# A minibinder against the strand edge of CheD

An exposed strand edge lined with both aromatic and acidic side chains poses a mixed chemical problem. A binder has to match backbone hydrogen bonds and cover nonpolar surface while accommodating carboxylates that are costly to take out of water. The target here is the probable chemoreceptor glutamine deamidase CheD from Leptonema illini. All structures and binding changes below are a model's predictions, not observations.

Target sequence: MRPPETETPEFYIEIFLDPGEFFWADEETRIKTILGSCVAICMWHPQKKIGGMSHSLLSEKKHRGTDLDARYVLDAVQMFEQAIDRAKTFRSDYVVKLFGGSTTMEKQPLMRERYLAGTSTGQTNAQFARKLLLDRGFHIESEHTGDVGYRNLIFDMWSGNAWLRHIKPETEKGKT

Starting minibinder, 66 residues: MEPDPLGLSKEDLRELKGVYRAAAKKMSEERAKEQVVVYGANQFPDYTEDDIRAILERVKLIRKPR

The binder's C-terminal strand pairs with target Glu10, Tyr12 and Glu14. Its first helix lies across target Phe11 and Ile13, and its N-terminal loop meets target Phe23. Each trial makes replacements in the incumbent, the best binder so far.

## The first helix and the acidic patch

Trial 1 changes lysine 17 to tyrosine, arginine 21 to leucine and arginine 66 to tyrosine. Predicted binding is greatly reduced, and the variant cannot be placed reliably. Binder Lys17 forms salt bridges with target Asp26 and Glu28, and binder Arg21 also pairs with that glutamate. Neutral side chains cannot form these pairs, a plausible cause of the loss.

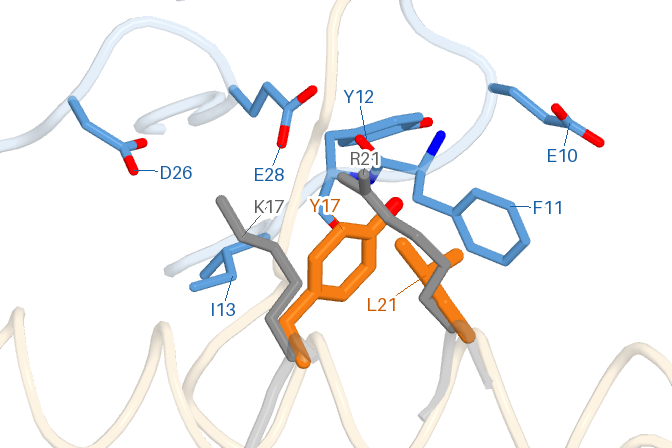
Lysine 17 to tyrosine and arginine 21 to leucine are overlaid on the incumbent's pose, with old side chains gray, new ones orange and target residues, including Phe11, Asp26 and Glu28, blue. Here and below, any dashes link polar atoms that lie close in one sampled model; the text follows the consensus of the predictions, so the two can differ.

Trial 2 takes leucine 13 to glutamine, arginine 21 to asparagine and lysine 60 to asparagine. It is predicted to bind far more weakly, with no dependable pose. Binder Lys60 bonds through its backbone, which asparagine could preserve. Suspicion falls more on binder Arg21, whose reach to target Phe11 and Glu28 asparagine lacks.

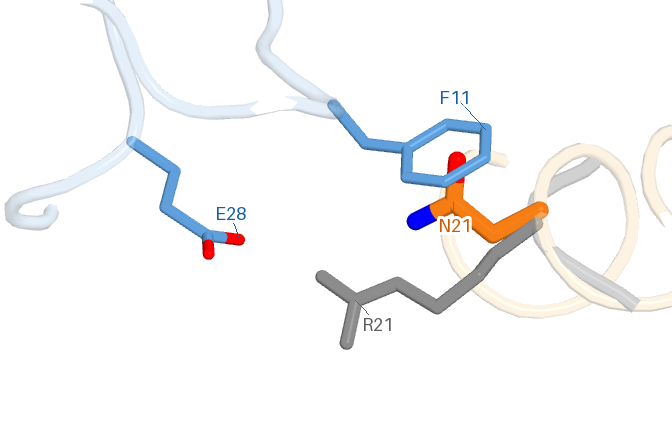
Arginine 21 to asparagine is overlaid beside target Phe11 and Glu28.

In trial 3, glutamate 2 to aspartate, leucine 13 to isoleucine and leucine 61 to lysine sharply reduce predicted binding and leave the placement uncertain. Binder Leu13 rests on target Phe23, while binder Leu61 grazes target Tyr12 and Ile13. A charge near that nonpolar surface may be costly, but the contacts offer no firm explanation.

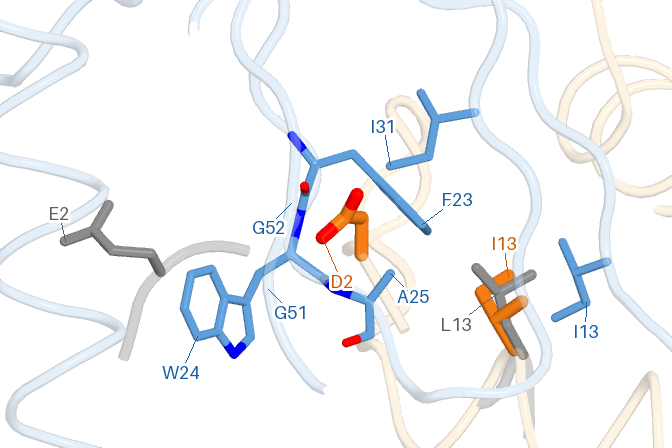
Glutamate 2 to aspartate and leucine 13 to isoleucine are overlaid near target Ile13, Phe23 and Trp24.

Trial 4 combines glutamate 2 to tryptophan, lysine 17 to asparagine and arginine 21 to valine. Predicted binding is again much reduced, without a trustworthy pose. As in trial 1, the helix gives up the charges facing target Asp26 and Glu28, which suggests a shared cause. The starting design remains the incumbent.

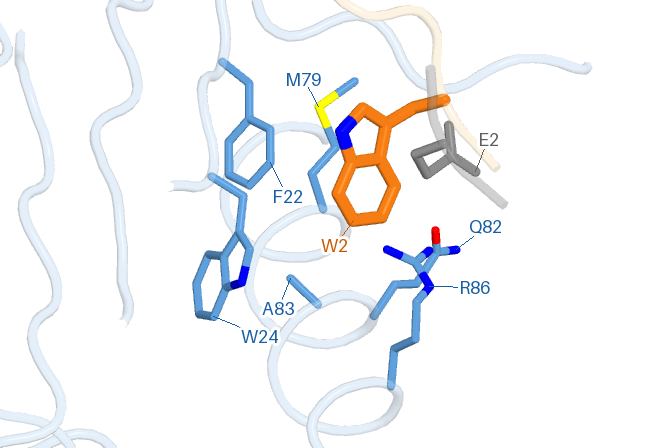
Glutamate 2 to tryptophan appears with target Phe22, Trp24, Met79 and Arg86.

## The helix and the paired strand

Trial 5 changes lysine 10 to tyrosine, isoleucine 62 to valine and lysine 64 to arginine. Predicted binding is greatly improved, and all three replacements carry forward. Binder Tyr10 covers target Ala25 as well as Trp24, while binder Val62 and Arg64 keep their predecessors' contacts. Elsewhere, binder Arg14 gains a salt bridge to target Asp26 and binder Lys17 settles against target Tyr12 and Glu28, although binder Asp4 leaves target Phe23. A better-seated helix may explain the gain, but no single replacement can be credited.

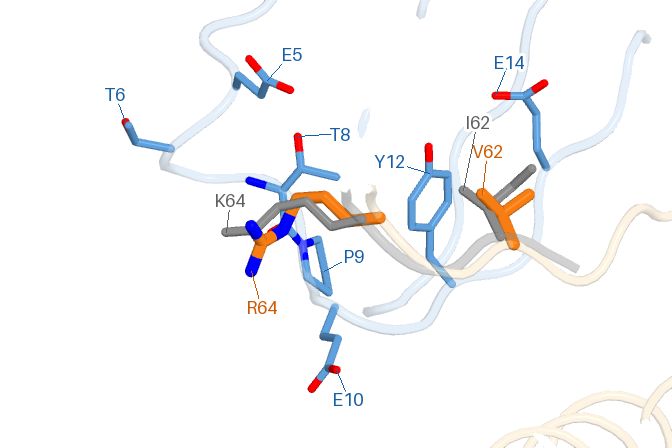
Lysine 64 to arginine and isoleucine 62 to valine appear with target Thr8, Glu10 and Tyr12.

Trial 6 takes lysine 17 to leucine, lysine 60 to histidine and arginine 63 to lysine. Predicted binding is essentially unchanged, so the incumbent stays. Binder position 17 loses its salt bridges to target Asp26 and Glu28, and position 63 its bridge to target Glu10. In exchange, the leucine reaches target Phe11, and binder Tyr10 shifts to hydrogen-bond with target Asp26. The new contacts may offset the missing charge pairs.

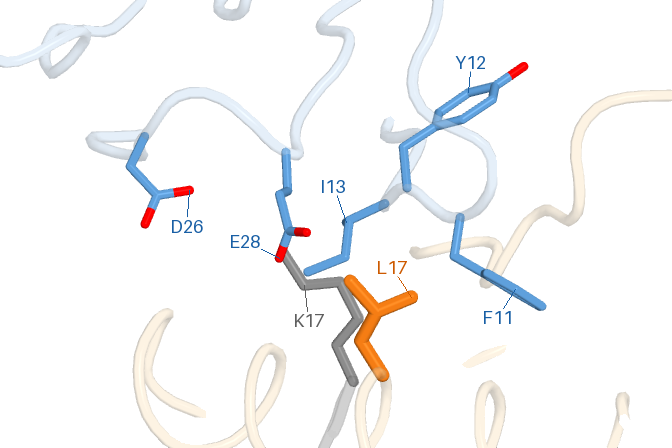
Lysine 17 to leucine is shown among target Phe11, Ile13, Asp26 and Glu28.

## The N-terminal loop and the strand edge

With leucine 6 to methionine, tyrosine 20 to threonine and arginine 63 to glutamine, trial 7 is predicted to bind far more weakly. No reliable pose emerges. Binder Tyr20 and Arg63 both lie against target Phe11, so shorter side chains may uncover that ring. The fit of binder Leu6 against target Ile15, Glu21 and Phe23 may also be disturbed.

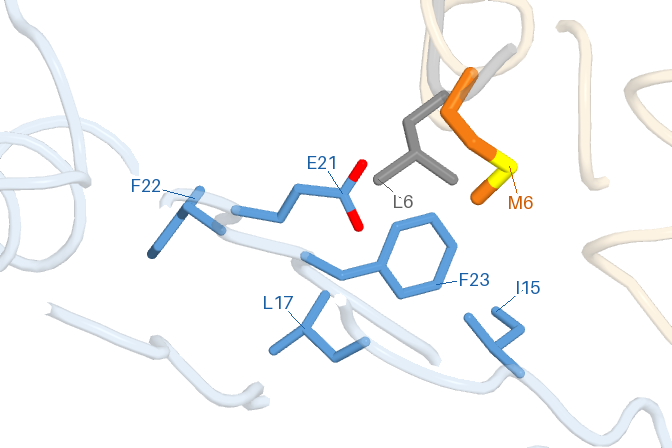
Leucine 6 to methionine is shown with target Ile15, Glu21 and Phe23.

Trial 8 changes leucine 6 to valine, arginine 21 to histidine and arginine 63 to valine. Predicted binding is greatly reduced and the arrangement is unresolved. Both arginines cover target Phe11 while pairing with a glutamate, a double role that their shorter, largely neutral replacements probably cannot fill.

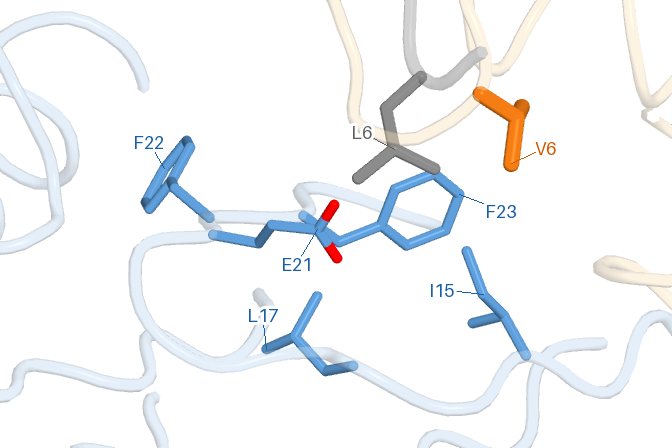
Leucine 6 to valine appears beside target Ile15, Leu17 and Phe23.

In trial 9, arginine 58 to histidine, valine 62 to alanine and arginine 66 to tyrosine strongly reduce predicted binding, leaving no credible placement. Binder Arg58 bridges target Asp18 and Glu21 and hydrogen-bonds to the backbone of target Phe16. Histidine is unlikely to sustain that network, and alanine offers target Tyr12 less surface than valine does.

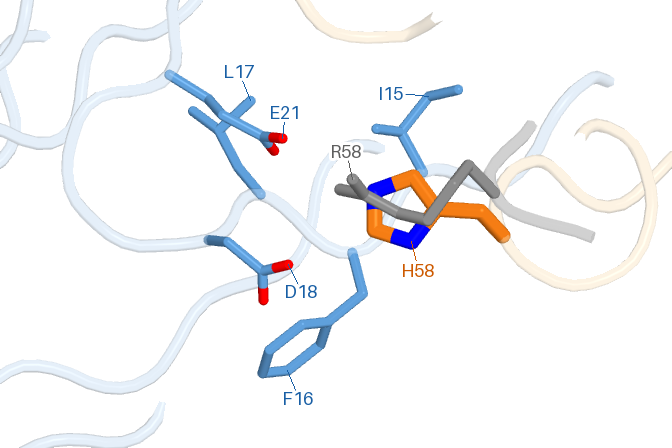
Arginine 58 to histidine is shown with target Phe16, Asp18 and Glu21.

Trial 10 combines leucine 6 to histidine, arginine 14 to phenylalanine and leucine 61 to isoleucine. The variant is predicted to bind much more weakly. Binder Phe14 only skims the surface where arginine pairs with target Asp26. Binder His6 still meets target Ile15 and Phe23, but with a more polar ring. Either change could account for the drop.

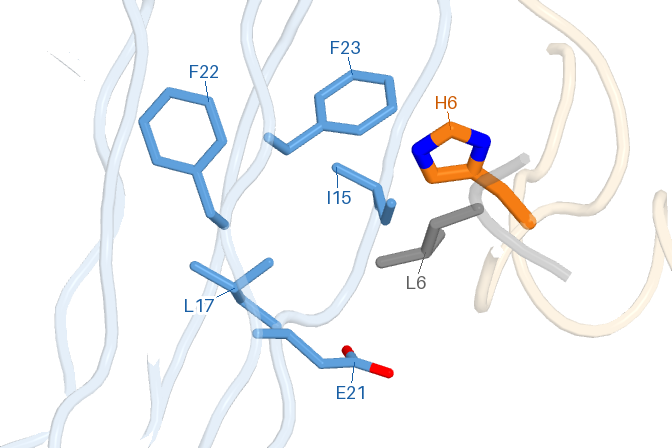
Leucine 6 to histidine appears with target Ile15, Glu21 and Phe23.

Trial 11 takes valine 62 to glutamine, arginine 63 to methionine and arginine 66 to tyrosine, and predicted binding is greatly reduced. The backbone bond to target Tyr12 survives, and binder Met63 still covers target Phe11, but the salt bridge to target Glu10 disappears. Trial 6 tolerates losing that bridge, so the cause may instead be the removal of two positive charges near an acidic surface, or the polar glutamine.

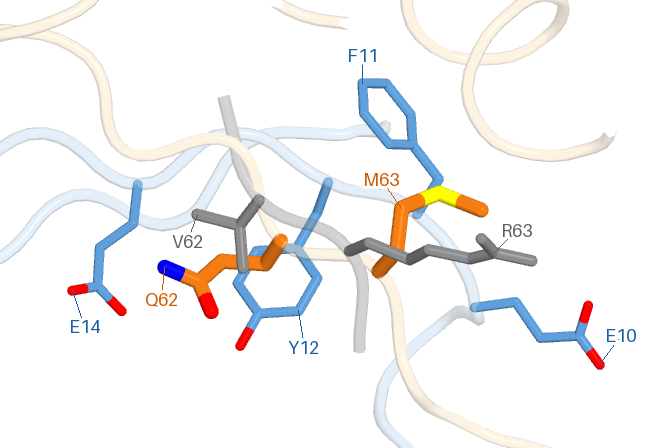
Valine 62 to glutamine and arginine 63 to methionine appear along target Glu10, Phe11 and Tyr12.

Trial 12 changes tyrosine 10 to phenylalanine, leucine 13 to phenylalanine and arginine 63 to glutamate. Predicted binding is reduced. Binder Phe10 stays on target Trp24 and Ala25, while binder position 13 trades target Phe23 for Ile13. Binder Glu63 hardly reaches target Glu10 or Phe11, consistent with repulsion between the glutamates.

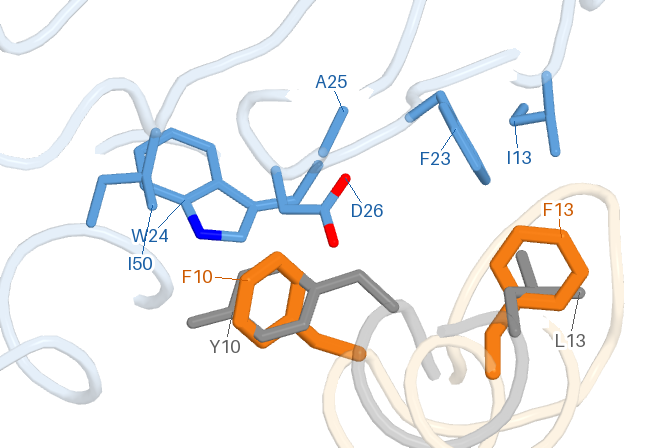
Tyrosine 10 to phenylalanine and leucine 13 to phenylalanine are shown with target Ile13, Phe23 and Trp24.

Carrying leucine 6 to tyrosine, valine 62 to asparagine and arginine 64 to asparagine, trial 13 is predicted to bind far more weakly. The strand stays paired, but binder position 64 loses its hydrogen bond to the backbone of target Thr8, and binder Lys17 loses its bridge to target Asp26. A new bond from binder Tyr6 to the backbone of target Phe16 apparently cannot compensate.

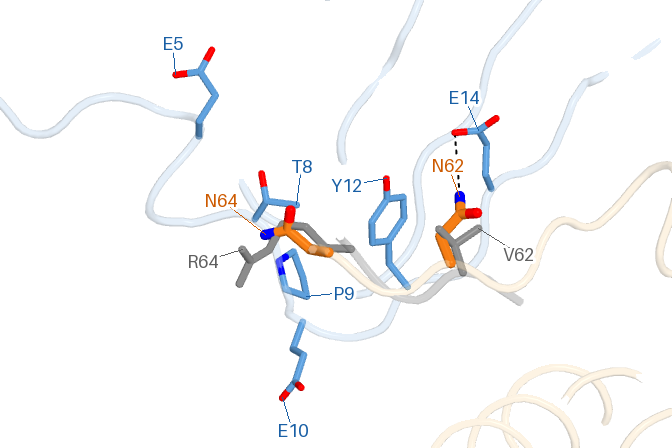
Arginine 64 to asparagine and valine 62 to asparagine appear with target Thr8, Glu10 and Tyr12.

Trial 14 combines tyrosine 20 to serine, arginine 58 to glutamate and arginine 64 to leucine. Predicted binding is severely reduced, and the pose is uncertain. Glutamate would face target Asp18 and Glu21 with a like charge, serine offers target Phe11 little cover, and a leucine side chain cannot hydrogen-bond to target Thr8. All three may contribute.

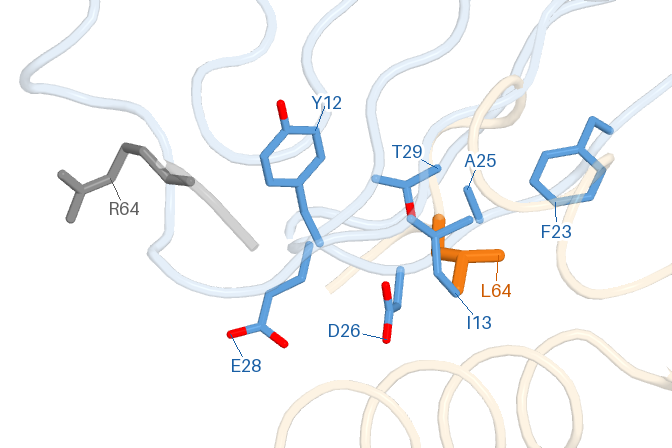
Arginine 64 to leucine is overlaid in a view that includes target Tyr12, Ile13 and Glu28.

## The two ends of the chain

Trial 15 changes proline 3 to asparagine, leucine 13 to alanine and leucine 61 to phenylalanine. It is predicted to bind more tightly and becomes the incumbent. Where proline has no lasting contact, binder Asn3 pairs backbones with target Phe22, hydrogen-bonds to the backbone of target Ala70 and nestles against target Asp69, Ala70 and Met79. Proline's lack of a backbone NH may explain that difference. Binder Phe61 covers target Phe11 and Ile13, and binder Asp4 and Pro5 gain packing. Together these gains seem to outweigh the contact with target Phe23 that binder Ala13 gives up.

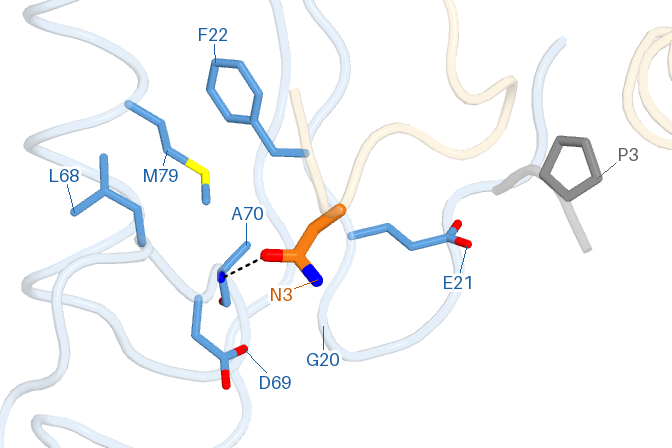
Proline 3 to asparagine appears near target Phe22, Asp69, Ala70 and Met79, with the old binder laid onto the new pose.

In trial 16, aspartate 4 to threonine, valine 62 to isoleucine and arginine 64 to asparagine greatly reduce predicted binding. Binder Asn64 lacks the arginine's hydrogen bonds to the backbones of target Glu5 and Thr8, and binder positions 4 and 6 both slip off target Phe23. Loosening at both ends probably outweighs the contact that binder Ile62 adds with target Glu14.

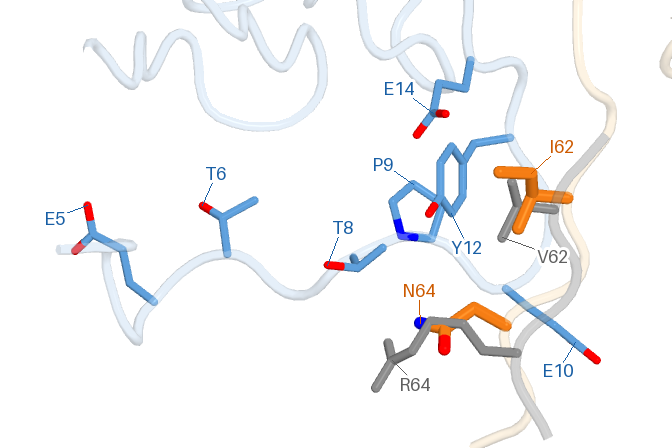
Arginine 64 to asparagine and valine 62 to isoleucine are shown with target Glu5, Thr8, Tyr12 and Glu14.

Trial 17 takes asparagine 3 to serine, tyrosine 10 to arginine and arginine 64 to leucine. The variant is predicted to bind far more weakly and has no reliable placement. Likely costs are less packing near target Met79, the loss of an aromatic partner for target Trp24, and missing hydrogen bonds to target Glu5 and Thr8.

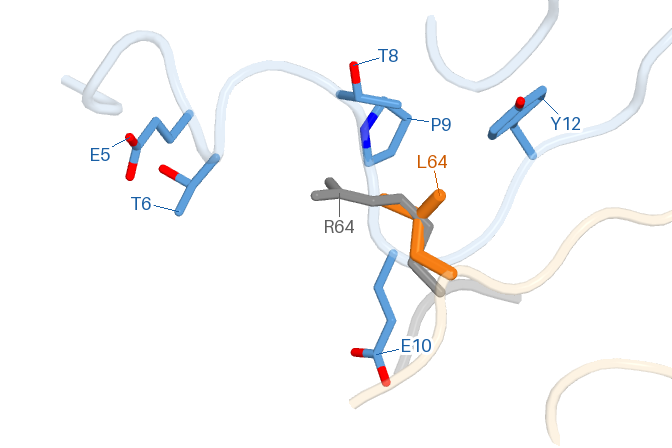
Arginine 64 to leucine appears with target Glu5, Thr8 and Glu10.

## The whole interface

The best design is that of trial 15, predicted to bind far more tightly than the start. It carries Tyr10, Val62 and Arg64 from trial 5, together with Asn3, Ala13 and Phe61.

Final sequence: MENDPLGLSYEDARELKGVYRAAAKKMSEERAKEQVVVYGANQFPDYTEDDIRAILERVKFVRRPR

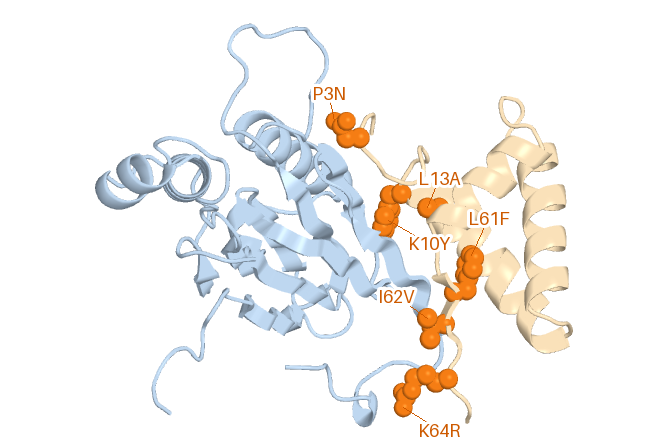
The final complex shows the target in pale blue and the binder in pale orange, with side chains that differ from the start as orange spheres.

Because replacements always come in threes, preferences at single positions are inferences. The predictions favor backbone pairing through binder positions 60, 62 and 64, with a branched nonpolar side chain at 62 and a long, basic hydrogen-bond donor at 64. They favor aromatic cover from binder Tyr20 and Phe61 on target Phe11, and from binder Tyr10 on target Trp24. In the binder's N-terminal loop, they favor leucine at 6 and a residue capable of backbone pairing, such as asparagine, at 3.

Around this core, the predictions favor positive charge: binder Arg14 for target Asp26, binder Arg21 for target Glu28, and binder Arg58 for target Asp18 and Glu21. There is more latitude at binder position 13, where alanine suffices, and at 17, where leucine is tolerated in one combination. The predictions argue against removing the binder's positive charge at 14, 21, 58, 63 or 64, shrinking its Tyr20, or placing acidic side chains opposite the target's carboxylates.